# Designing a minibinder against PqqD

The target, coenzyme PQQ synthesis protein D (PqqD) from Sporolactobacillus: MNTYYIRKNNCETVEIDDQLMIVNSDNFTVTNLNGAGGKCWALLEKRQSADTLVKNLLGSGDNAADGQQTNFARLQADVEAFLSQMAAYGLIEHAG

The starting design, an 82-residue minibinder: QSIFDFKNGFGFYRHYEDLDIIRKYNLDSVIVPVAPGIVLEIKLEEIDGKPILVATIHAIDKKGRKYKFTFKFDVTEYLENQ

Predicted structure:
């Protein structure tokens, strides 16, 4: 995986409990993320790929040991979809 | 089931649709539920002769504390392209 992203600097954030609200002033959007999305958003302050995000998510959470290879592939697909959607929302951009 | 929940990833693209509704029906505002305890209020105001979209997030946290965040956007170009 060699595609890297970084969050754009035209967004403001509001955090209420475990919900993150991202306000994009370029396209007038508000995006609400759950805890996993919020964690990825924080990591995207610096350039990240799907692979680096997956490694961070696996390293920070309790994962079933006997399903780790399957969890990696599923998590990889979820993170790739997340990055694609965040880019489509104009919240992140290519960083490389 | 993905670990990411985008059900509440409401884009301000809905703001343009909601703005059209406000203008078409001459409404004061539109209220959009975003998540439990969180609503988005959208108004079209005239400030200094310019059409300003005023988006306000009204939120209540789990402890019952209330929050209000207001964002203003100049929509002159959007309305001129109608």
């Amino acid at each position: 995986m060699n595609t890297y992203y970084i969050r754009k600097n035209n967004c403001e954030t509001v955090e209420i409990d475990d919900q993150l609200m991202i306000v994009n002033s370029d396209n007038f959007t508000v995006t609400n993320l759950n805890g996993a999305g919020g964690k990825c958003w924080a990591l995207l302050e610096k350039r990240q790929s799907a692979d680096t995000l997956v490694k961070n998510l696996l390293g920070s959470g309790d994962n079933a040991a006997d399903g780790q290879q399957t969890n990696f592939a599923r998590l990889q697909a979820d993170v790739e979809a997340f990055l694609s959607q965040m880019a489509a929302y104009g919240l992140i951009e290519h960083a490389g | 089931q993905s670990i990411f929940d985008f059900k509440n990833g409401f884009g301000f693209y809905r703001h343009y649709e909601d703005l059209d509704i406000i203008r078409k029906y001459n409404l004061d505002s539109v209220i959009v539920p975003v998540a439990p305890g969180i609503v988005l209020e959208i108004k079209l105001e005239e400030i200094d002769g310019k059409p300003i979209l005023v988006a306000t997030i009204h939120a209540i946290d789990k402890k019952g504390r209330k929050y209000k965040f207001t964002f203003k956007f100049d929509v002159t170009e959007y309305l001129e392209n109608q």

The site on the target had two parts. Its strands offered hydrophobic side chains, including V14, I16, M21, V23, F28 and V30, with the acidic D17 in an adjoining loop. Its helices supplied a second surface that included A36, F82 and Y89. The starting binder met the helices with its N-terminal loop and covered the strands largely with its own sheet.

All structures here were computed, and every binding outcome was inferred from them rather than measured. Each variant was compared with the parent sequence, meaning the best design up to that point. Mutations always refer to the binder.

## 1. H15->L

Binder H15, in the first helix, lay against target F28 and hydrogen-bonded to its backbone. The prediction for H15->L was a large improvement, and the variant became the parent sequence.

The leucine made a backbone-to-backbone hydrogen bond with target F28 and touched both F28 and V30. Binder F10 gained contacts with target T31 and Y89, and the binder's G11 backbone bonded to target N32. A nonpolar side chain probably seated this whole segment better along the target strand.

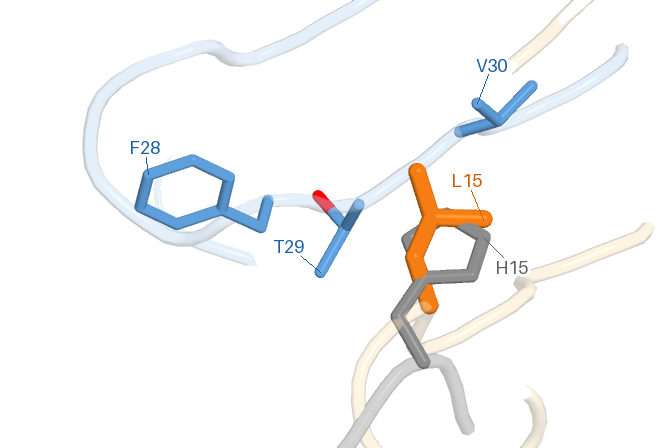
H15->L beside target F28, T29 and V30, with the old side chain gray, the new one orange and target residues blue. Each close-up shows one of several predicted models, with close polar atoms joined by dashes; a bond that most other predictions lack is treated as absent in the text.

## 2. F12->L

In the binder's first strand, F12 rested on target T29 and Y89. The F12->L variant was predicted to bind about the same, and the parent sequence stood.

Leucine reached the same partners, which suggested that an aromatic ring was not essential here.

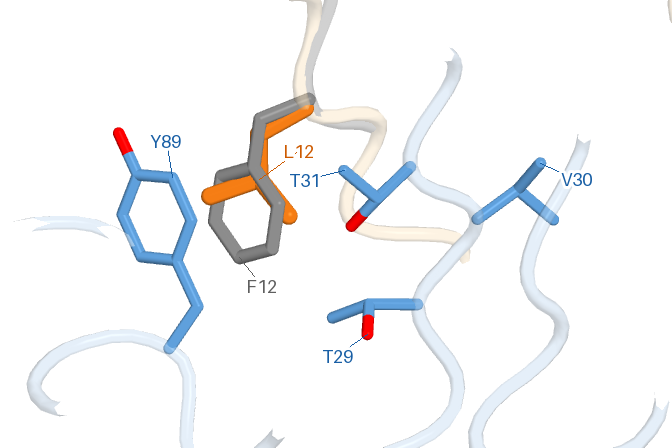
F12->L with target T29, V30, T31 and Y89.

## 3. I38->W/D61->Y

Binder I38 touched target I16, Q19 and M21, while binder D61 sat near the like-charged target D17. With I38->W/D61->Y, the modelled complex was far less stable, and the pair was dropped.

Tryptophan added target V14, and tyrosine met target I16 and hydrogen-bonded to D17. However, binder V34, A35 and A59 lost contacts. The larger rings may have crowded their neighbors off the target, outweighing any relief of charge repulsion, though neither was tested alone.

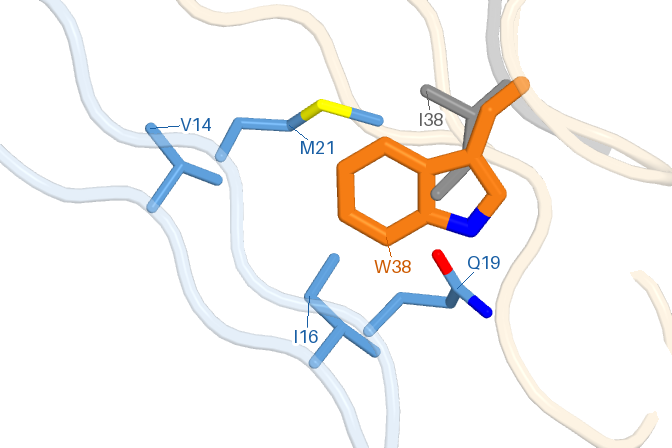
I38->W with target V14, I16, Q19 and M21.

## 4. F12->L/I57->Y

Binder F12 contacted target T29 and Y89, and I57, in the binder's fourth strand, lay on target M21. F12->L/I57->Y seemed to diminish predicted affinity sharply and was not kept.

Both positions retained their partners, and the tyrosine also reached target V30, but binder A59 left target I16. Since F12->L alone had been neutral, I57->Y was the likely cause, perhaps because a bulky ring with a hydroxyl fitted this hydrophobic patch poorly.

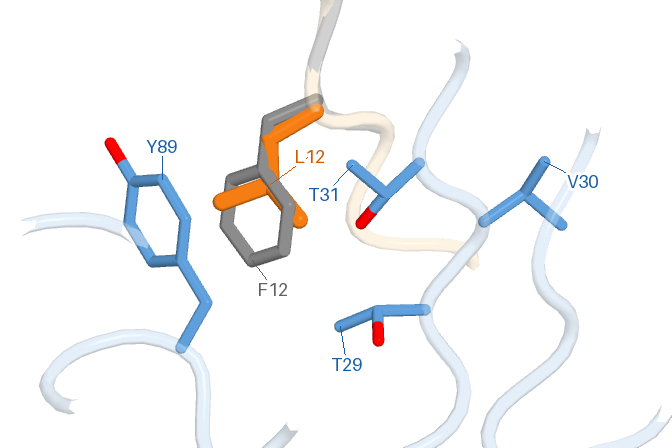
F12->L near target T29, V30, T31 and Y89.

## 5. G11->L

The binder's loop residue G11 hydrogen-bonded through its backbone to target N32. Once G11->L was made, the binder was expected to bind worse, so glycine stayed.

The bond between the two backbones survived, but the one to the side chain of target N32 did not. Binder Y13 and L40 also lost their packing against target V30, although binder F10 gained target F82. Glycine permits backbone angles that leucine disfavors, and the loop may have needed that freedom.

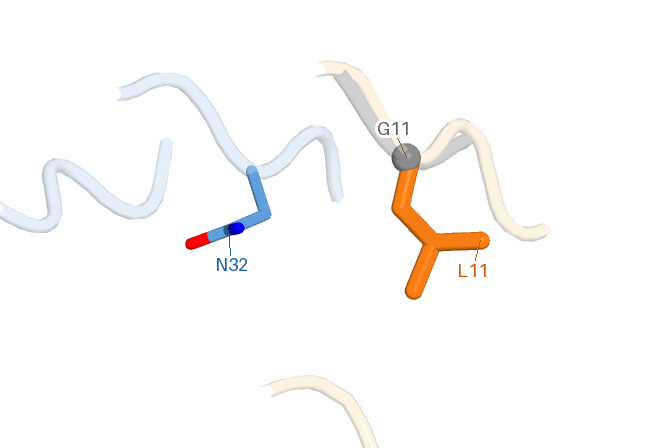
G11->L next to target N32.

## 6. V34->A/F73->Y

Binder V34 sat against target M21 and N32, and binder F73 against target V23, S25 and F28. The computed verdict on V34->A/F73->Y was a probable impairment, and neither mutation was retained.

Alanine scarcely reached the valine's partners, tyrosine lost target V23, and binder G11 gave up a hydrogen bond to target N32. Looser packing was a plausible cause, but this variant could not separate the two mutations.

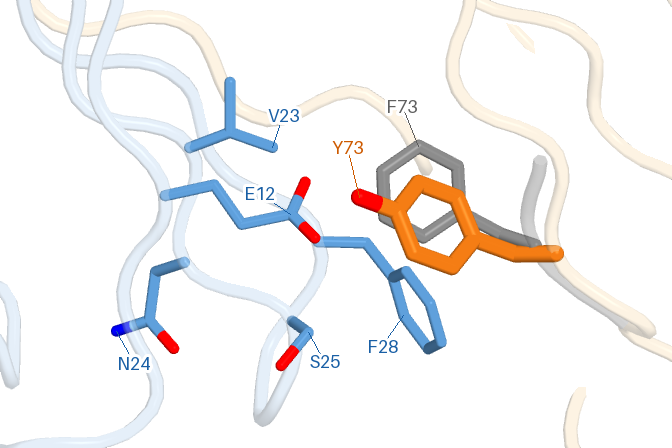
F73->Y with target E12, V23, N24, S25 and F28.

## 7. F73->Y/D74->V

In the binder's fifth strand, F73 covered target V23, S25 and F28, while its neighbor D74 only grazed F28. The F73->Y/D74->V variant was modelled as binding about equally well, leaving the parent sequence unchanged.

Tyrosine again lost target V23, and valine found no lasting partner. The apparent tolerance of F73->Y pointed to V34->A as the likelier problem in variant 6.

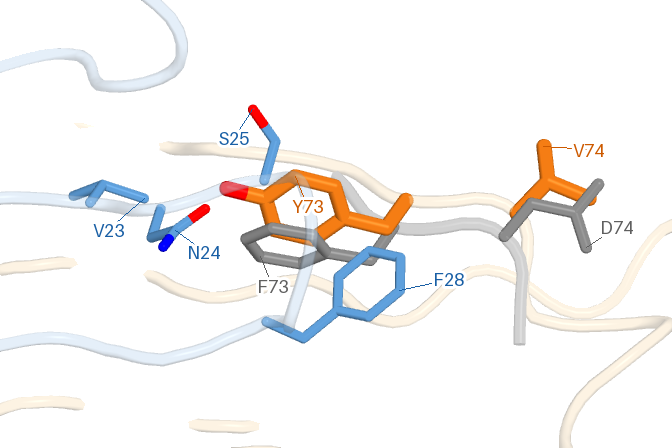
F73->Y/D74->V with target V23, N24, S25 and F28.

## 8. F10->Q/F12->Y

Binder F10 lay among target T31, L33, Q85, M86 and Y89, and binder F12 touched target T29 and Y89. When the binder acquired F10->Q/F12->Y, the predicted complex became more stable, and both mutations were carried forward.

Tyrosine kept the contacts of position 12, whereas glutamine made no consistent contact. The binder's N-terminal loop rearranged: I3 gained target A36, and F4 took over target G37 and C40 from binder F6. Removing the ring at position 10 may have let the loop settle better, although the tyrosine could also have contributed.

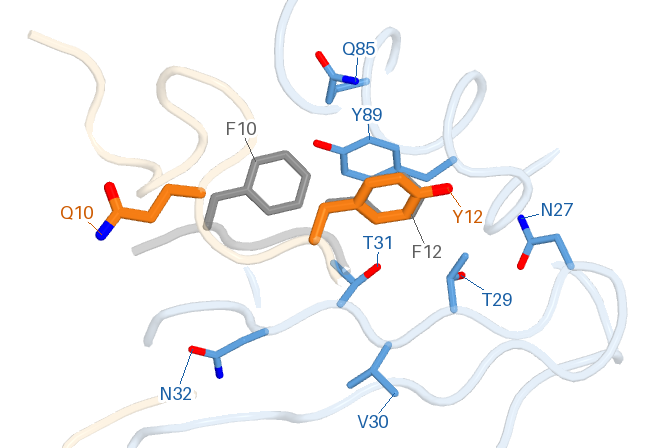
F10->Q/F12->Y with target residues including T29, T31, Q85 and Y89.

## 9. F69->D

Binder F69, in the fifth strand, covered target V14 and I16. F69->D appeared to leave predicted affinity intact, and the parent sequence was retained.

Aspartate still touched target V14 but not I16. Placing a charge against hydrophobic residues is usually costly, and the contacts did not explain why it was tolerated here.

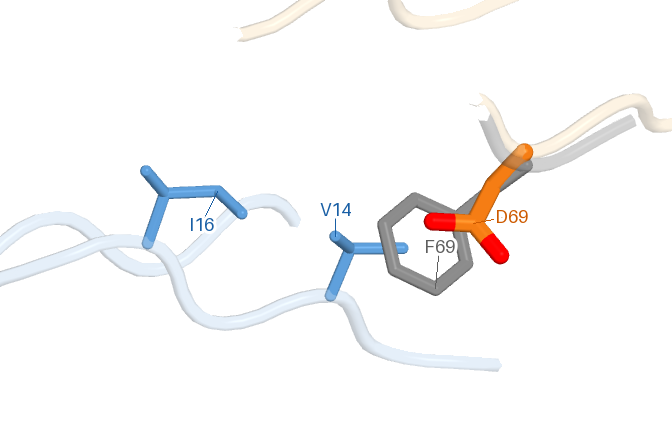
F69->D beside target V14 and I16.

## 10. A35->V/A55->L/V75->M

Binder A35 touched target Q19, while binder A55 and V75 had no regular partners on the target. With A35->V/A55->L/V75->M in place, the binder was predicted to bind better, and this became the parent sequence.

Valine stayed on target Q19, leucine reached target V23, and methionine reached target F28. Binder L15 also gained target T29. The longer nonpolar side chains probably filled unused space at the interface, though no mutation was isolated.

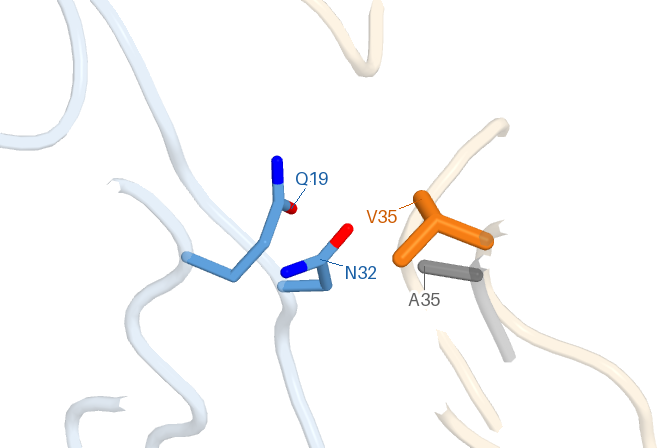
A35->V with target Q19 and N32.

## 11. R14->M/V34->Q/F73->I

Binder R14 brushed target F28 and T29, binder V34 met target M21 and N32, and binder F73 met target V23, S25 and F28. The prediction for R14->M/V34->Q/F73->I was a severe impairment, and the variant was set aside.

Methionine remained marginal. Glutamine hydrogen-bonded to target N32 but left M21, and isoleucine lost target V23. Binder Y13 also stopped packing against target V30. The new polar bond may have been a poor exchange for hydrophobic contact, with the blame possibly shared.

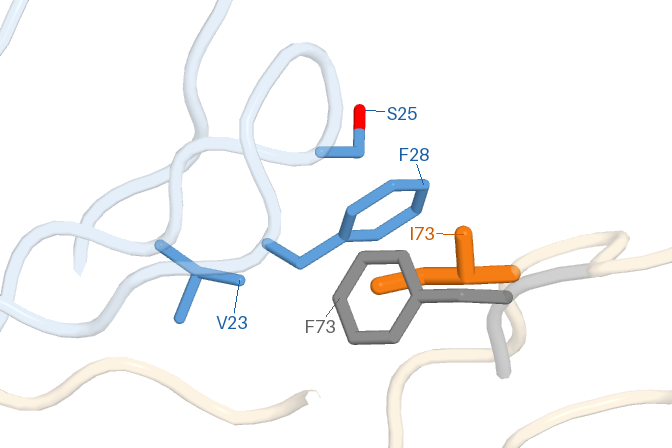
F73->I with target V23, S25 and F28.

## 12. Y12->T

Binder Y12 leaned on target T29 and Y89. The Y12->T variant was computed to bind worse, so tyrosine remained.

Threonine kept both partners and hydrogen-bonded to target T31. Further hydrogen bonds appeared from binder G9, Q10 and R14, while binder Y13 lost its packing with target V30. Since phenylalanine, leucine and tyrosine had all served here, the position probably favored a large nonpolar surface over extra polar bonds.

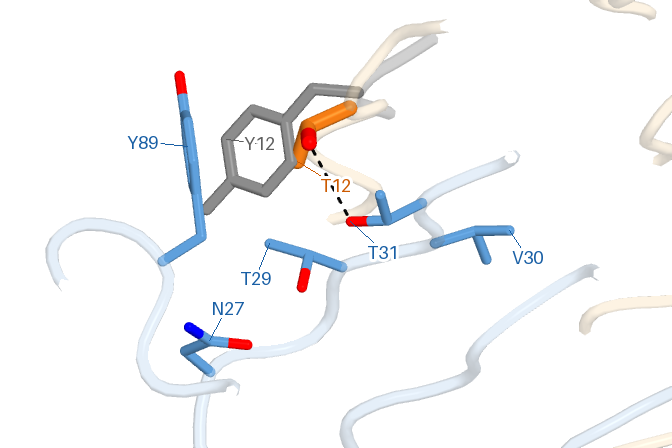
Y12->T with target N27, T29, V30, T31 and Y89.

## 13. L55->R/K62->R/F73->L

Binder L55 and F73 shared target V23, with F73 also on target S25 and F28. Binder K62 touched target D17 and bonded to it through the binder backbone. L55->R/K62->R/F73->L seemed to reduce modelled affinity greatly and was discarded.

Both arginines preserved the earlier contacts, but the new leucine lost target V23, and binder L15 lost target V30. A charge pressed against the hydrophobic target V23 was a plausible cause, though the other mutations could not be cleared.

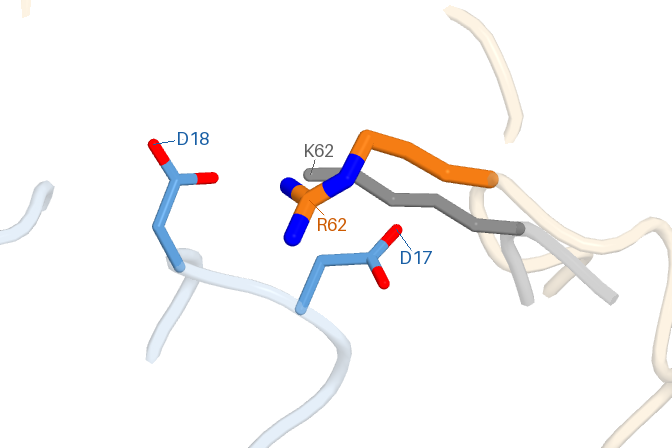
K62->R beside target D17 and D18.

## 14. S2->N/V35->A/E77->D

Binder S2 skimmed target D78, binder V35 touched target Q19, and E77, in the binder's second helix, had no stable contact. After S2->N/V35->A/E77->D, the binder was expected to bind about as well as before, and the parent sequence stood.

Asparagine settled against target D78, alanine left target Q19, and aspartate remained unengaged. Restoring alanine at no evident cost suggested that the gain in variant 10 owed more to positions 55 and 75, unless another mutation compensated here.

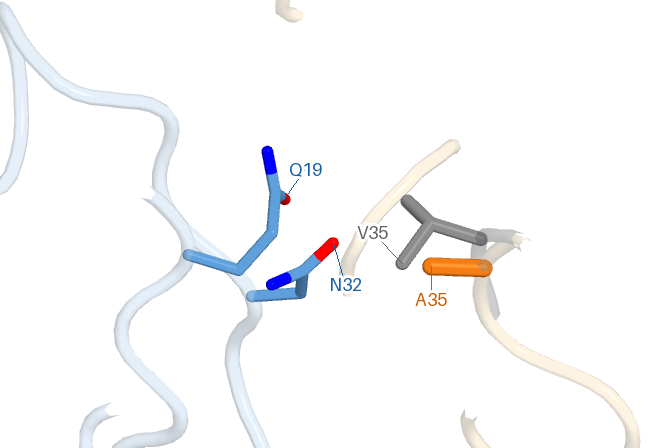
V35->A with target Q19 and N32.

## 15. D5->S/D61->N/F71->L

Binder D5 hydrogen-bonded to target N34, binder D61 lay near target D17, and binder F71 spanned target E12, V14 and V23. Given D5->S/D61->N/F71->L, the complex was predicted to be much less stable, and the mutations were not adopted.

Serine bonded to the backbone of target N32 and N34, and asparagine removed the pairing of like charges. Leucine, however, reached only target V23, and binder V34 lost target M21 and N32. Thinner coverage of the target strands may have outweighed the polar gains, but no single mutation could be blamed.

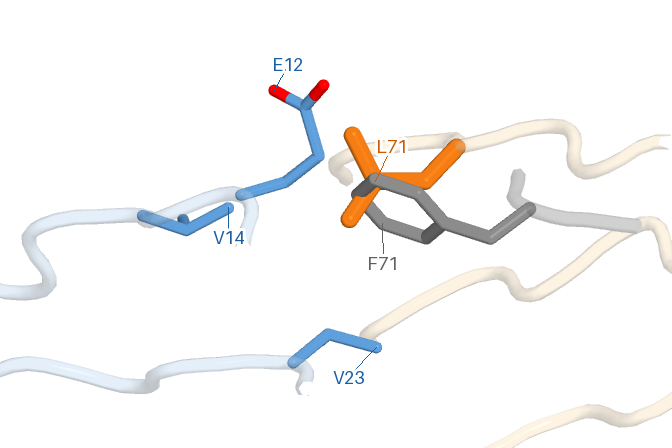
F71->L with target E12, V14 and V23.

## 16. D5->S/V34->F/A59->R

Binder D5 bonded to target N34, binder V34 rested on target M21 and N32, and binder A59 on target I16. D5->S/V34->F/A59->R appeared to lower computed affinity steeply and was rejected.

Serine still bonded to target N34 and arginine still touched target I16, but phenylalanine held no persistent contact. The binder shifted on the target: its G11 lost the backbone pairing with target N32, and its Y12 left target T29 and Y89, while its K7 and N8 made new hydrogen bonds. The large replacements at 34 and 59 may not have fitted the original arrangement.

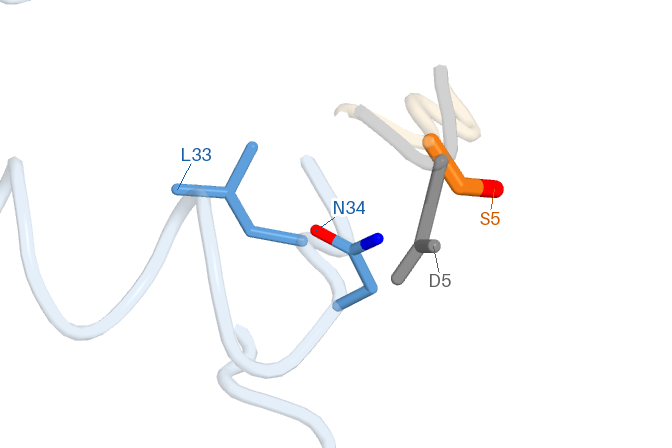
D5->S beside target L33 and N34.

## The resulting design and the target's preferences

The best design overall was variant 10, carrying F10->Q/F12->Y/H15->L/A35->V/A55->L/V75->M. It was predicted to bind far better than the start, with a confidently modelled interface.

Its sequence: QSIFDFKNGQGYYRLYEDLDIIRKYNLDSVIVPVVPGIVLEIKLEEIDGKPILVLTIHAIDKKGRKYKFTFKFDMTEYLENQ

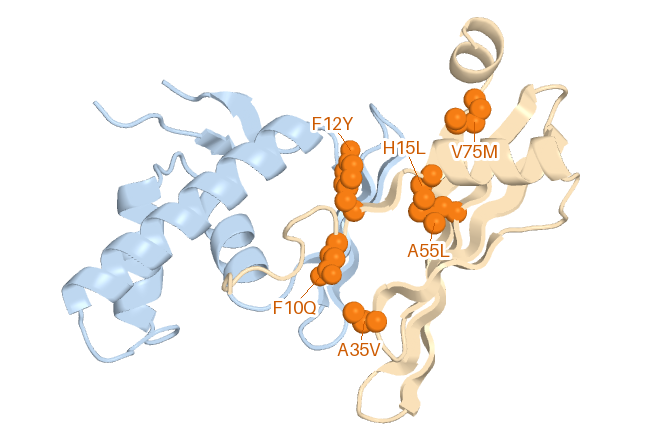
The whole final complex, with the target pale blue, the binder pale orange and side chains that differ from the start as orange spheres.

The predictions favored a binder that paired its backbone with a target strand and surrounded that pairing with nonpolar packing. Binder G11, Y13 and L15 bonded to the backbone of target N32, V30 and F28, respectively. Single mutations supported glycine at 11, a large hydrophobic or aromatic residue at 12 and, most strongly, leucine over histidine at 15. Binder I3, F4 and F6 covered the target helices, although they were never varied.

Over the target strands, the evidence came mostly from combined mutations and was less certain. It favored medium-sized aliphatic residues at binder positions 34, 38, 55 and 57, alanine at 59, aromatic rings at 71 and 73, and methionine at 75. Position 69 tolerated aspartate, and position 35 seemed permissive.

The predictions disfavored variants that replaced binder V34, put large rings at 38 or 57, or set arginine against hydrophobic target residues at 55 or 59. Extra hydrogen bonds, or relief of the repulsion near target D17, did not rescue the variants in which they came at the expense of packing on the target strands.